Client: What is the target, and where does the nanobody sit on it?

Consultant: It is the putative damage-inducible protein DinB from Bacillales. The modelled site is a mostly helical surface with an adjoining loop.

Client: The target sequence is: MLSTDLLLREFTEEVKTTRRVLQCIPEEKLSWTPHPKSLSLGQLAYHVAVIPGELAMFLSELTREVPSVPFPEATSLSELLSALDRSEATATAQLSAWGEDDLMAEWKMVQGDQTIIAVPRIVMMRSILFNHWYHHRGQILVYLRLLDVPVPAVYGSSADENPF

The starting nanobody is: QVQLQESGGGLVQPGGSLRLSCAASGRILSPAVISWFRQAPGKEREFVATAGWSKDVTFYADSVQGRFTVSRDNAKNTVYLQMNSLKPEDTAVYYCAIDQPYKSIRLAHYWGQGTQVTVSS

Backbone model:
């Protein structure tokens, strides 16, 4: 049985990890970027904070128009943590409300009258919510290293932190 | 722009009840999520409950599960937080917040001003 309980348990643990990572961010470096073509630390961190709530809401309707995806820059740690709190609340509520039929329901992304994507909702949840979230969270760790900030252990030790 | 106004706070004895209201005005879009948070003196703001765009999209913090109920009156653009079996540790300023669609994948977010709840023995 495809279980929303397993997804909710995964989310609950991963948001704790994400909060630990965001708490390491040096507030004075939020405008810093590793390269002119890269997101600033504040843009990347904000994106990581809001992915769960935004994507849970985006996926809650069975058909959505292709969205634009701007990258606003957070200007304080308080802003990041507040955004994560709201994101957690929204995502948790939505994940708690879905059953197996909801996860297997066909979800569509359209552009005008053209269907761009049509797959079971769970496929999108795994890709653009969960995997996407971890992908960008991993980028934050690299940013922290480049800024000489101690890097927290995530899925194992870092050079700065041994979880054992 | 959306404005949120909480009301219904006050002083109550342990075991008592209060009903908070969060009235939303301005351009309310769908789907919109309204959440309750609270902040006790000297503590960080913490999550209490969420009212999604439908009655099936609700969630509660463990500390309030079974005691608090969130409900929504779309005709009045108002969300309610019914708080029963109140404890001294429920003493806090209660805030509502709304997250709703905007022009993009991003959500527009607004906070209310807060309403004080005091549970004293």
């Amino acid at each position: 049985m495809l279980s929303t309980d397993l997804l909710l348990r995964e989310f609950t643990e991963e948001v704790k990890t994400t909060r630990r990572v965001l708490q390491c961010i040096p507030e004075e470096k939020l405008s810093w970027t590793p390269h002119p073509k890269s997101l600033s630390l504040g843009q990347l961190a904000y994106h990581v904070a809001v992915i769960p709530g935004e994507l849970a809401m985006f996926l809650s309707e069975l058909t959505r128009e292709v969205p634009s995806v701007p990258f606003p820059e957070a200007t304080s740690l308080s802003e990041l943590l507040s955004a994560l709190d709201r994101s957690e609340a929204t995502a948790t509520a939505q994940l708690s409300a879905w059953g197996e039929d909801d996860l297997m329901a066909e979800w569509k992304m359209v552009q005008g009258d053209q269907t761009i994507i049509a797959v079971p909702r769970i496929v999108m949840m795994r890709s653009i919510l969960f995997n996407h979230w971890y992908h960008h969270r991993g980028q934050i760790l690299v940013y922290l290293r480049l800024l000489d900030v101690p890097v927290p252990a995530v899925y194992g030790s870092s050079a700065d932190e041994n979880p054992f | 722009q959306v404005q949120l106004q909480e009301s219904g706070g006050g002083l109550v004895q342990p075991g008592g009840s209060l009903r908070l209201s969060c009235a939303a005005s301005g351009r309310i879009l769908s789907p919109a999520v309204i959440s309750w948070f609270r902040q006790a003196p000297g503590k960080e703001r913490e999550f209490v409950a969420t009212a999604g765009w439908s009655k099936d999209v609700t969630f509660y913090a463990d500390s309030v599960q079974g005691r608090f109920t969130v409900s929504r009156d779309n005709a009045k653009n108002t969300v309610y937080l019914q708080m029963n079996s109140l404890k001294p540790e429920d003493t806090a300023v209660y805030y509502c917040a709304i997250d709703q669609p905007y022009k993009s994948i991003r959500l527009a977010h607004y906070w209310g001003q807060g309403t004080q709840v005091t549970v004293s023995s």

How are mutations judged?

Consultant: Structures and outcomes alike are computed rather than measured, with each effect drawn from comparing how predicted interfaces score. Each trial mutates the best nanobody so far, called the template. Numbering runs sequentially along each chain, without an antibody scheme.

Client: What happens with Pro31→Thr in CDR1? The proline rests against the target's Met57.

Consultant: It scores far below the template, and no reliable bound arrangement emerges. The proline ring may both shape the loop and supply a nonpolar surface for the methionine.

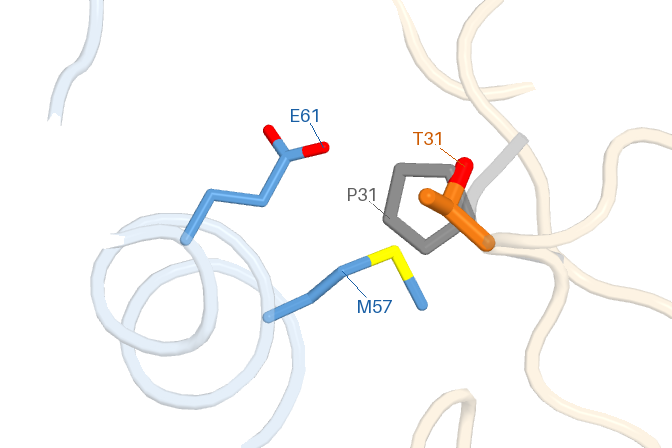
Pro31→Thr, overlaid on the template's pose near target Met57 and Glu61, with the old side chain gray, the new one orange and target residues blue. In every panel, a dashed line is a polar contact in that particular model; the text goes by what most predictions agree on, which may be fewer bonds.

Client: And Ile105→Asn in CDR3? The isoleucine touches target Phe58, Pro67 and Val69, with a backbone hydrogen bond to Ser68.

Consultant: The variant is predicted to bind far worse and cannot be placed with confidence. A polar amide probably suits that greasy patch poorly, giving up water without finding new partners.

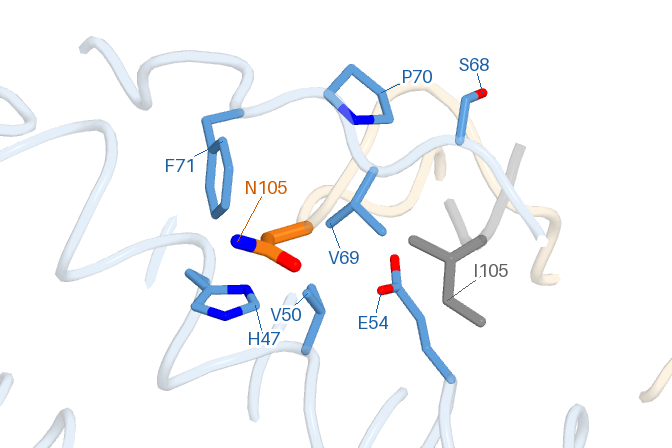
Ile105→Asn, overlaid on the template's pose near target Glu54, Ser68 and Val69.

Client: What about Ala51→Trp in CDR2, where the alanine has no consistent target contact?

Consultant: This is computed to be favorable and becomes the template. The tryptophan makes no lasting contact either, so its effect may be indirect. Binder Val33 now meets target Ala93, while binder Lys55 hydrogen-bonds to the backbone of target Ala97 and pairs with target Asp102. Binder Phe37, Ile105 and Arg106 lose their links to target Arg86, Ser68 and His47, respectively.

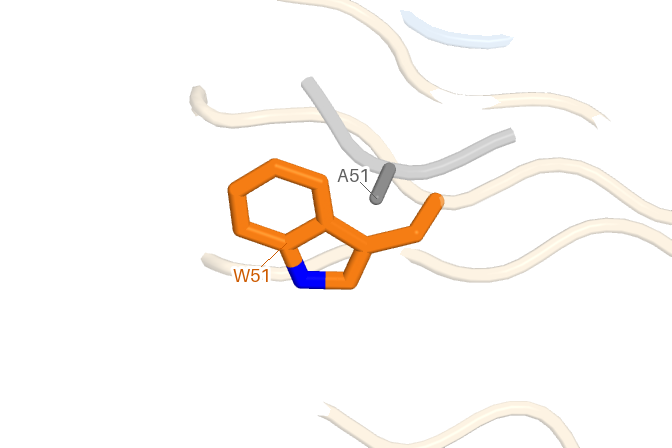
Ala51→Trp, with no target residue near enough to be drawn.

Client: How does Ser104→Thr fare? This CDR3 serine touches target Ser68 and hydrogen-bonds to its backbone, while its own backbone bonds to target Arg64.

Consultant: It scores below the template. Threonine lies against target Ser68 and Pro70 but lacks those hydrogen bonds. In this template, its extra methyl may nudge the loop out of position.

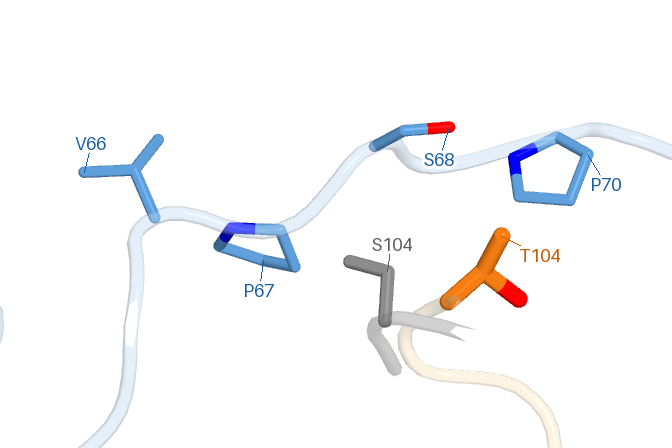
Ser104→Thr beside target Pro67, Ser68 and Pro70.

Client: Binder Asp99, in CDR3, hydrogen-bonds to target Thr90. What does Asp99→Gln do?

Consultant: It is computed to be strongly unfavorable. Glutamine keeps that bond and touches target Arg86, but binder Lys55, Val57 and Arg106 lose contacts with target Ala97, Ala93 and the Pro70 backbone, respectively. Removing a negative charge beside an arginine is a plausible cause.

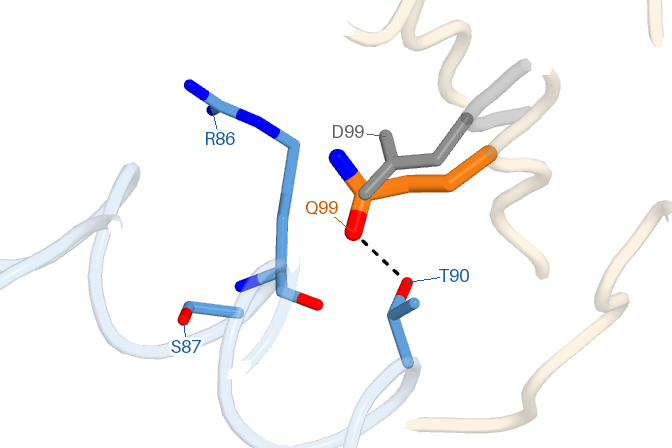
Asp99→Gln near target Arg86, Ser87 and Thr90.

Client: And Asp99→Glu, starting from the same bond to target Thr90?

Consultant: That variant is predicted to bind better and is carried forward. Glutamate retains the bond, lies against target Arg86 and forms a salt bridge with it. Glutamine has similar reach and aspartate the same charge, so the benefit seems to need length and charge together.

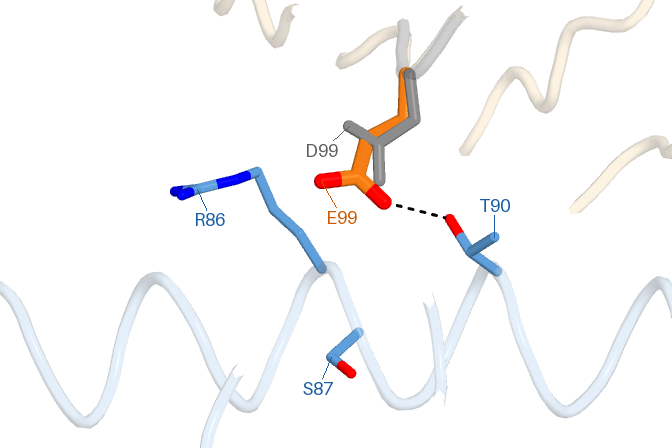
Asp99→Glu near target Arg86, Ser87 and Thr90.

Client: What about Pro31→Ser, replacing the ring that leans on target Met57?

Consultant: The trial scores below the template. Serine only grazes the methionine, which binder Pro101 now contacts, and binder Lys55 loses its bond to target Ala97. As with threonine, a small polar residue seems a poor substitute for the rigid, nonpolar ring.

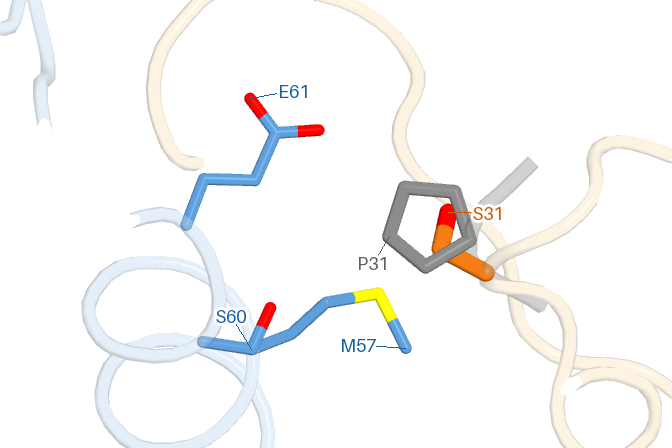
Pro31→Ser beside target Met57, Ser60 and Glu61.

Client: In CDR3, Arg106 touches target Glu54, Pro70 and Pro72, with a salt bridge to the glutamate. What follows from Arg106→Thr?

Consultant: It scores above the template and replaces it. Threonine keeps only the contact with target Pro70, so the contacts do not explain the gain. Possibly the salt bridge does not repay the cost of immobilizing a long, flexible side chain.

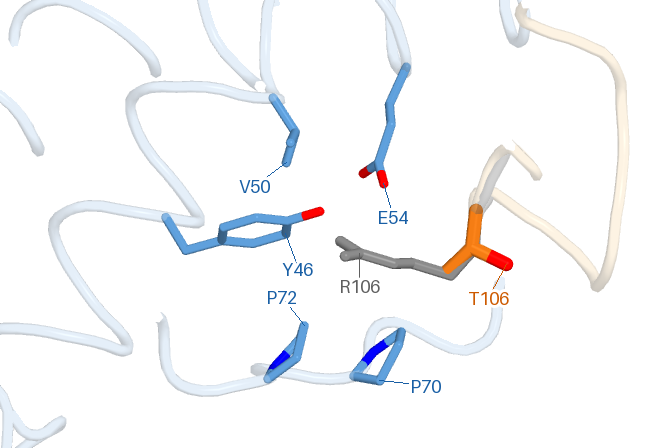
Arg106→Thr near target Glu54, Pro70 and Pro72.

Client: And Ser104→Trp, where the serine hydrogen-bonds with target Arg64 and Ser68?

Consultant: Predicted binding is much worse. Tryptophan keeps the backbone bond to Arg64 and touches Ser68 but no longer bonds to it, and binder Glu44 loses its bond to target Gln23. The bulky ring is probably hard to fit against this loop.

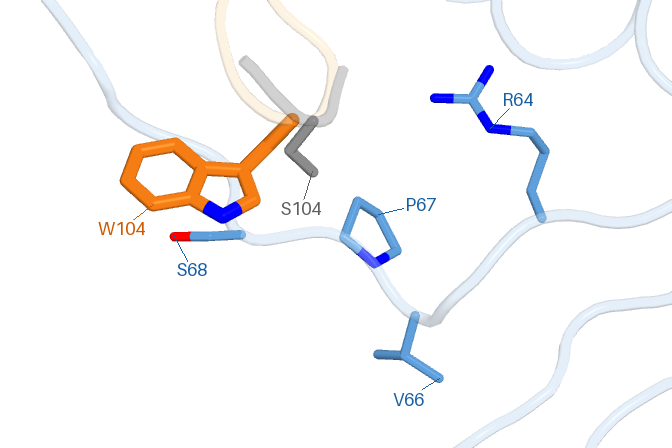
Ser104→Trp beside target Arg64, Pro67 and Ser68.

Client: What does Thr50→Ser do in CDR2? The threonine sits against target Ala93.

Consultant: The mutation is computed to be unfavorable. Serine hardly reaches target Ala89 and Ala93, and binder Val57 also loses touch with Ala93. Threonine's methyl likely fills space over these small helix residues.

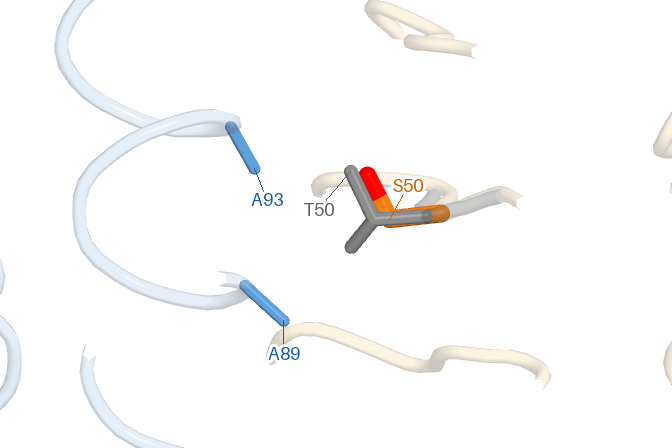
Thr50→Ser facing target Ala89 and Ala93.

Client: Nearby, binder Gly52 just brushes target Ala93. How about Gly52→Pro?

Consultant: It is predicted to bind better, giving a new template. Proline covers target Ala93 and Ala97. Binder Pro31, Val33 and Phe47 gain contacts with target Glu61, Met57 and Glu88, respectively, although binder Lys55 loses its hydrogen bond and salt bridge, and binder Val57 leaves target Ala93. The ring plausibly fills a gap while stiffening CDR2.

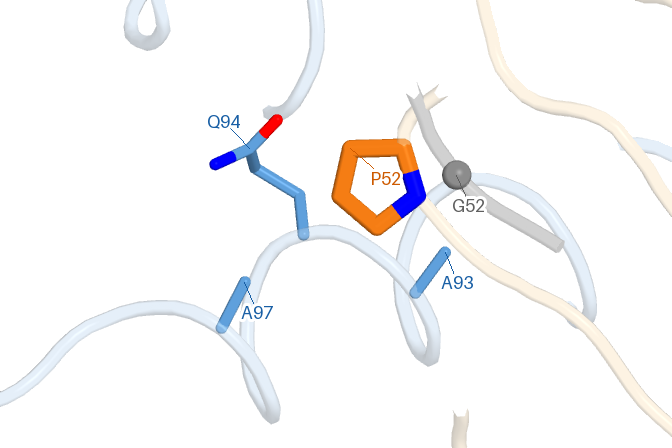
Gly52→Pro facing target Ala93, Gln94 and Ala97.

Client: What does Ser104→Thr do on this template? The serine still bonds with target Arg64 and Ser68.

Consultant: It scores about level, and the template stays. This time threonine preserves the serine's hydrogen bonds, which may be why the earlier penalty disappears. A mutation's effect can depend on the rest of the design.

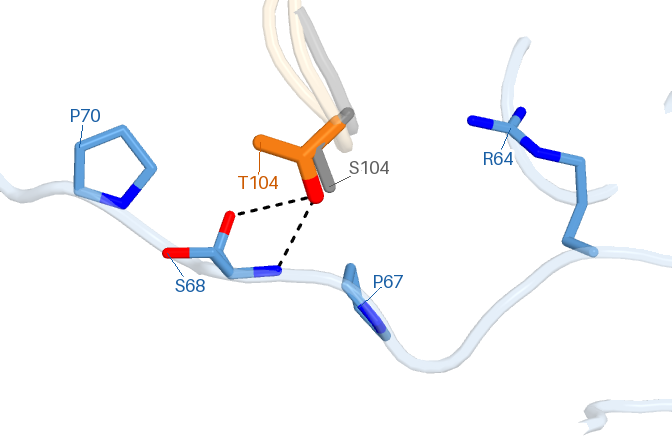
Ser104→Thr beside target Arg64, Ser68 and Pro70.

Client: And Ile105→Lys? The isoleucine now nestles among target Leu55, Phe58, Pro67 and Val69.

Consultant: That is computed to be highly unfavorable, leaving no trustworthy placement from which to read contacts. Together with the asparagine result, it suggests that this hydrophobic patch accepts polar or charged groups poorly.

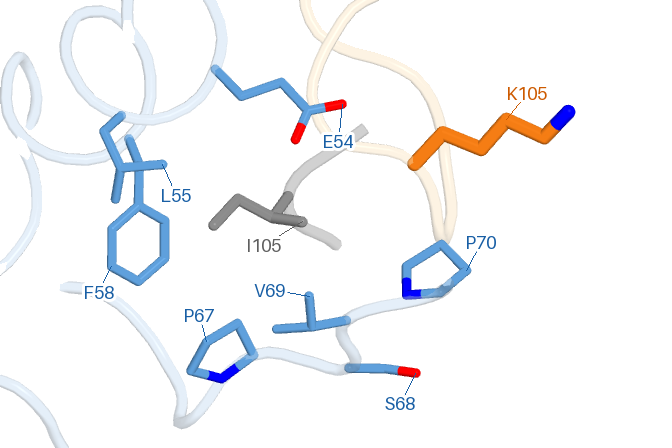
Ile105→Lys, overlaid on the template's pose near target Leu55, Phe58, Pro67 and Val69.

Client: His109 in CDR3 lies against target Arg86. What about His109→Arg?

Consultant: The variant scores far below the template, and its position on the target is uncertain. Histidine is usually neutral and can stack against arginine, whereas another arginine would probably be repelled.

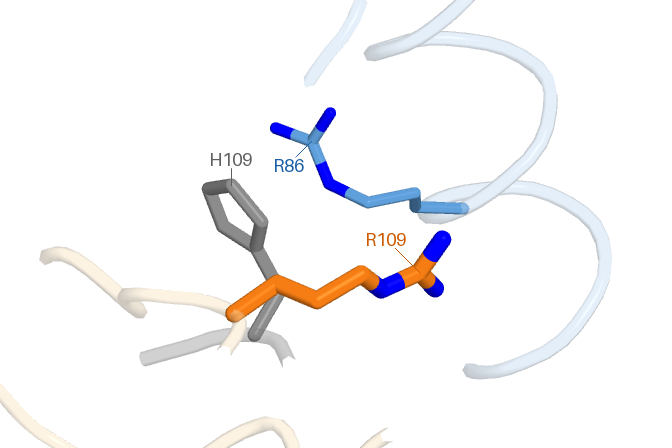
His109→Arg with target Arg86.

Client: How does Phe59→Tyr fare in CDR2? The ring touches target Leu8, Thr92 and Ser96.

Consultant: Predicted binding is essentially unchanged, so phenylalanine stays. Tyrosine touches the same residues, suggesting that the shared ring does the work and the hydroxyl adds little.

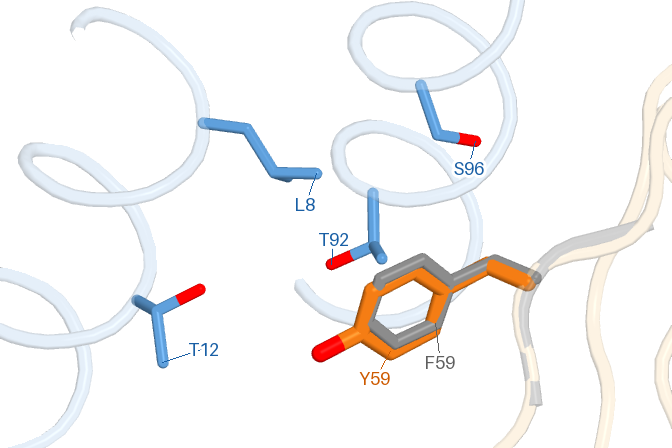
Phe59→Tyr near target Leu8, Thr92 and Ser96.

Client: And Val33→Leu in CDR1, where the valine meets target Met57, Thr90 and Ala93?

Consultant: It is predicted to bind far worse. Leucine keeps those neighbors, and binder Lys55 regains its salt bridge to target Asp102. However, binder Phe37 and Phe47 part from target Asp85 and Glu88, and binder Thr50 loses a hydrogen bond to the backbone of target Ala89. The longer side chain may lever the nanobody away from that helix.

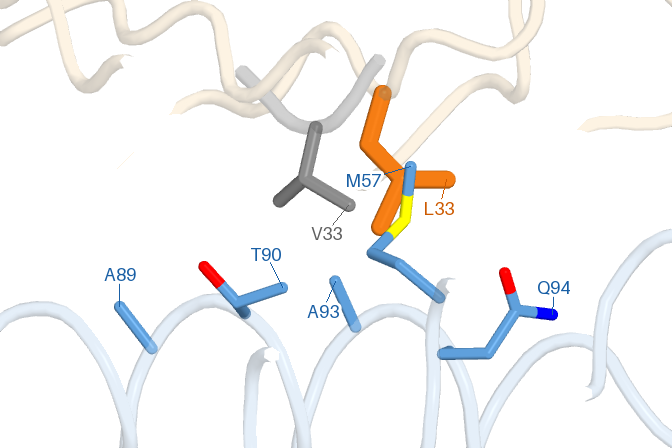
Val33→Leu among target Met57, Thr90 and Ala93.

Client: What about Ser104→Gly, given the serine's bonds with target Arg64 and Ser68?

Consultant: It is computed to be roughly neutral, so serine is retained. Glycine keeps the backbone bond to Arg64 and loses contact with Ser68, but binder Ile105 gains a backbone hydrogen bond to that target serine, which may compensate.

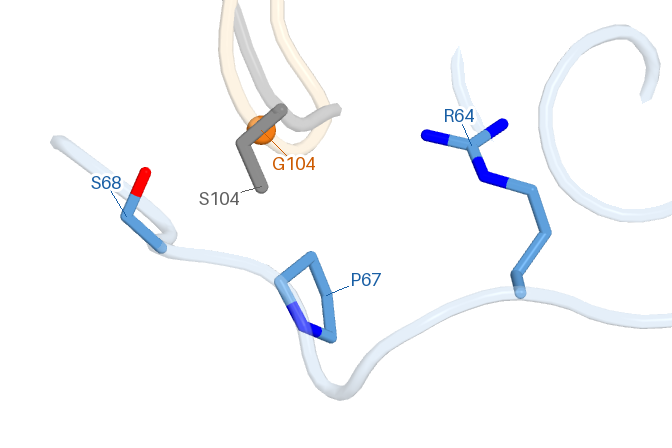
Ser104→Gly beside target Arg64, Pro67 and Ser68.

Client: Which design comes out best overall?

Consultant: The one combining Ala51→Trp, Gly52→Pro, Asp99→Glu and Arg106→Thr. It scores far above the start, and its interface is predicted with confidence.

Its sequence is: QVQLQESGGGLVQPGGSLRLSCAASGRILSPAVISWFRQAPGKEREFVATWPWSKDVTFYADSVQGRFTVSRDNAKNTVYLQMNSLKPEDTAVYYCAIEQPYKSITLAHYWGQGTQVTVSS

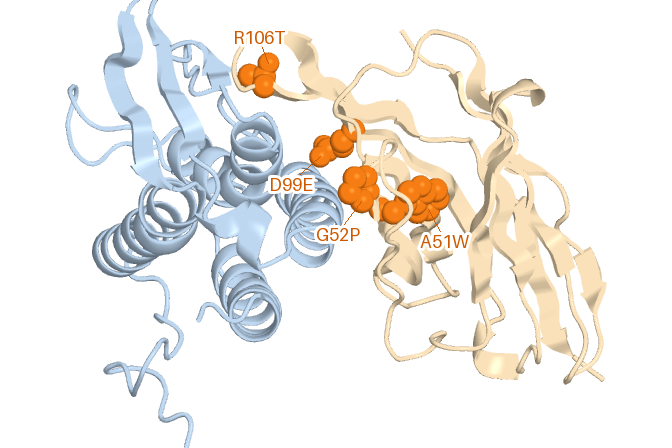
The whole final complex, with the target pale blue, the binder pale orange and the side chains that differ from the start as orange spheres.

Client: So what does this target want from a binder?

Consultant: The predictions favor closely fitted nonpolar contacts. Binder position 105 wants a hydrophobic side chain like isoleucine for target Leu55, Phe58, Pro67 and Val69. Binder Pro31 and Val33 suit target Met57, binder Thr50 and Pro52 cover the helix carrying target Ala89, Ala93 and Ala97, and either phenylalanine or tyrosine serves at binder position 59.

Near target Arg86, they favor glutamate at binder position 99 and histidine over arginine at 109. Binder position 104 does best when small, with hydrogen bonds to the target loop preserved. Binder Trp51 and Thr106 are also preferred, though their own contacts do not show why.

On the binder, the predictions argue against polar replacements at 31 and 105, tryptophan's bulk at 104, lengthening Val33, trimming Thr50, and removing negative or adding positive charge beside the target's Arg86.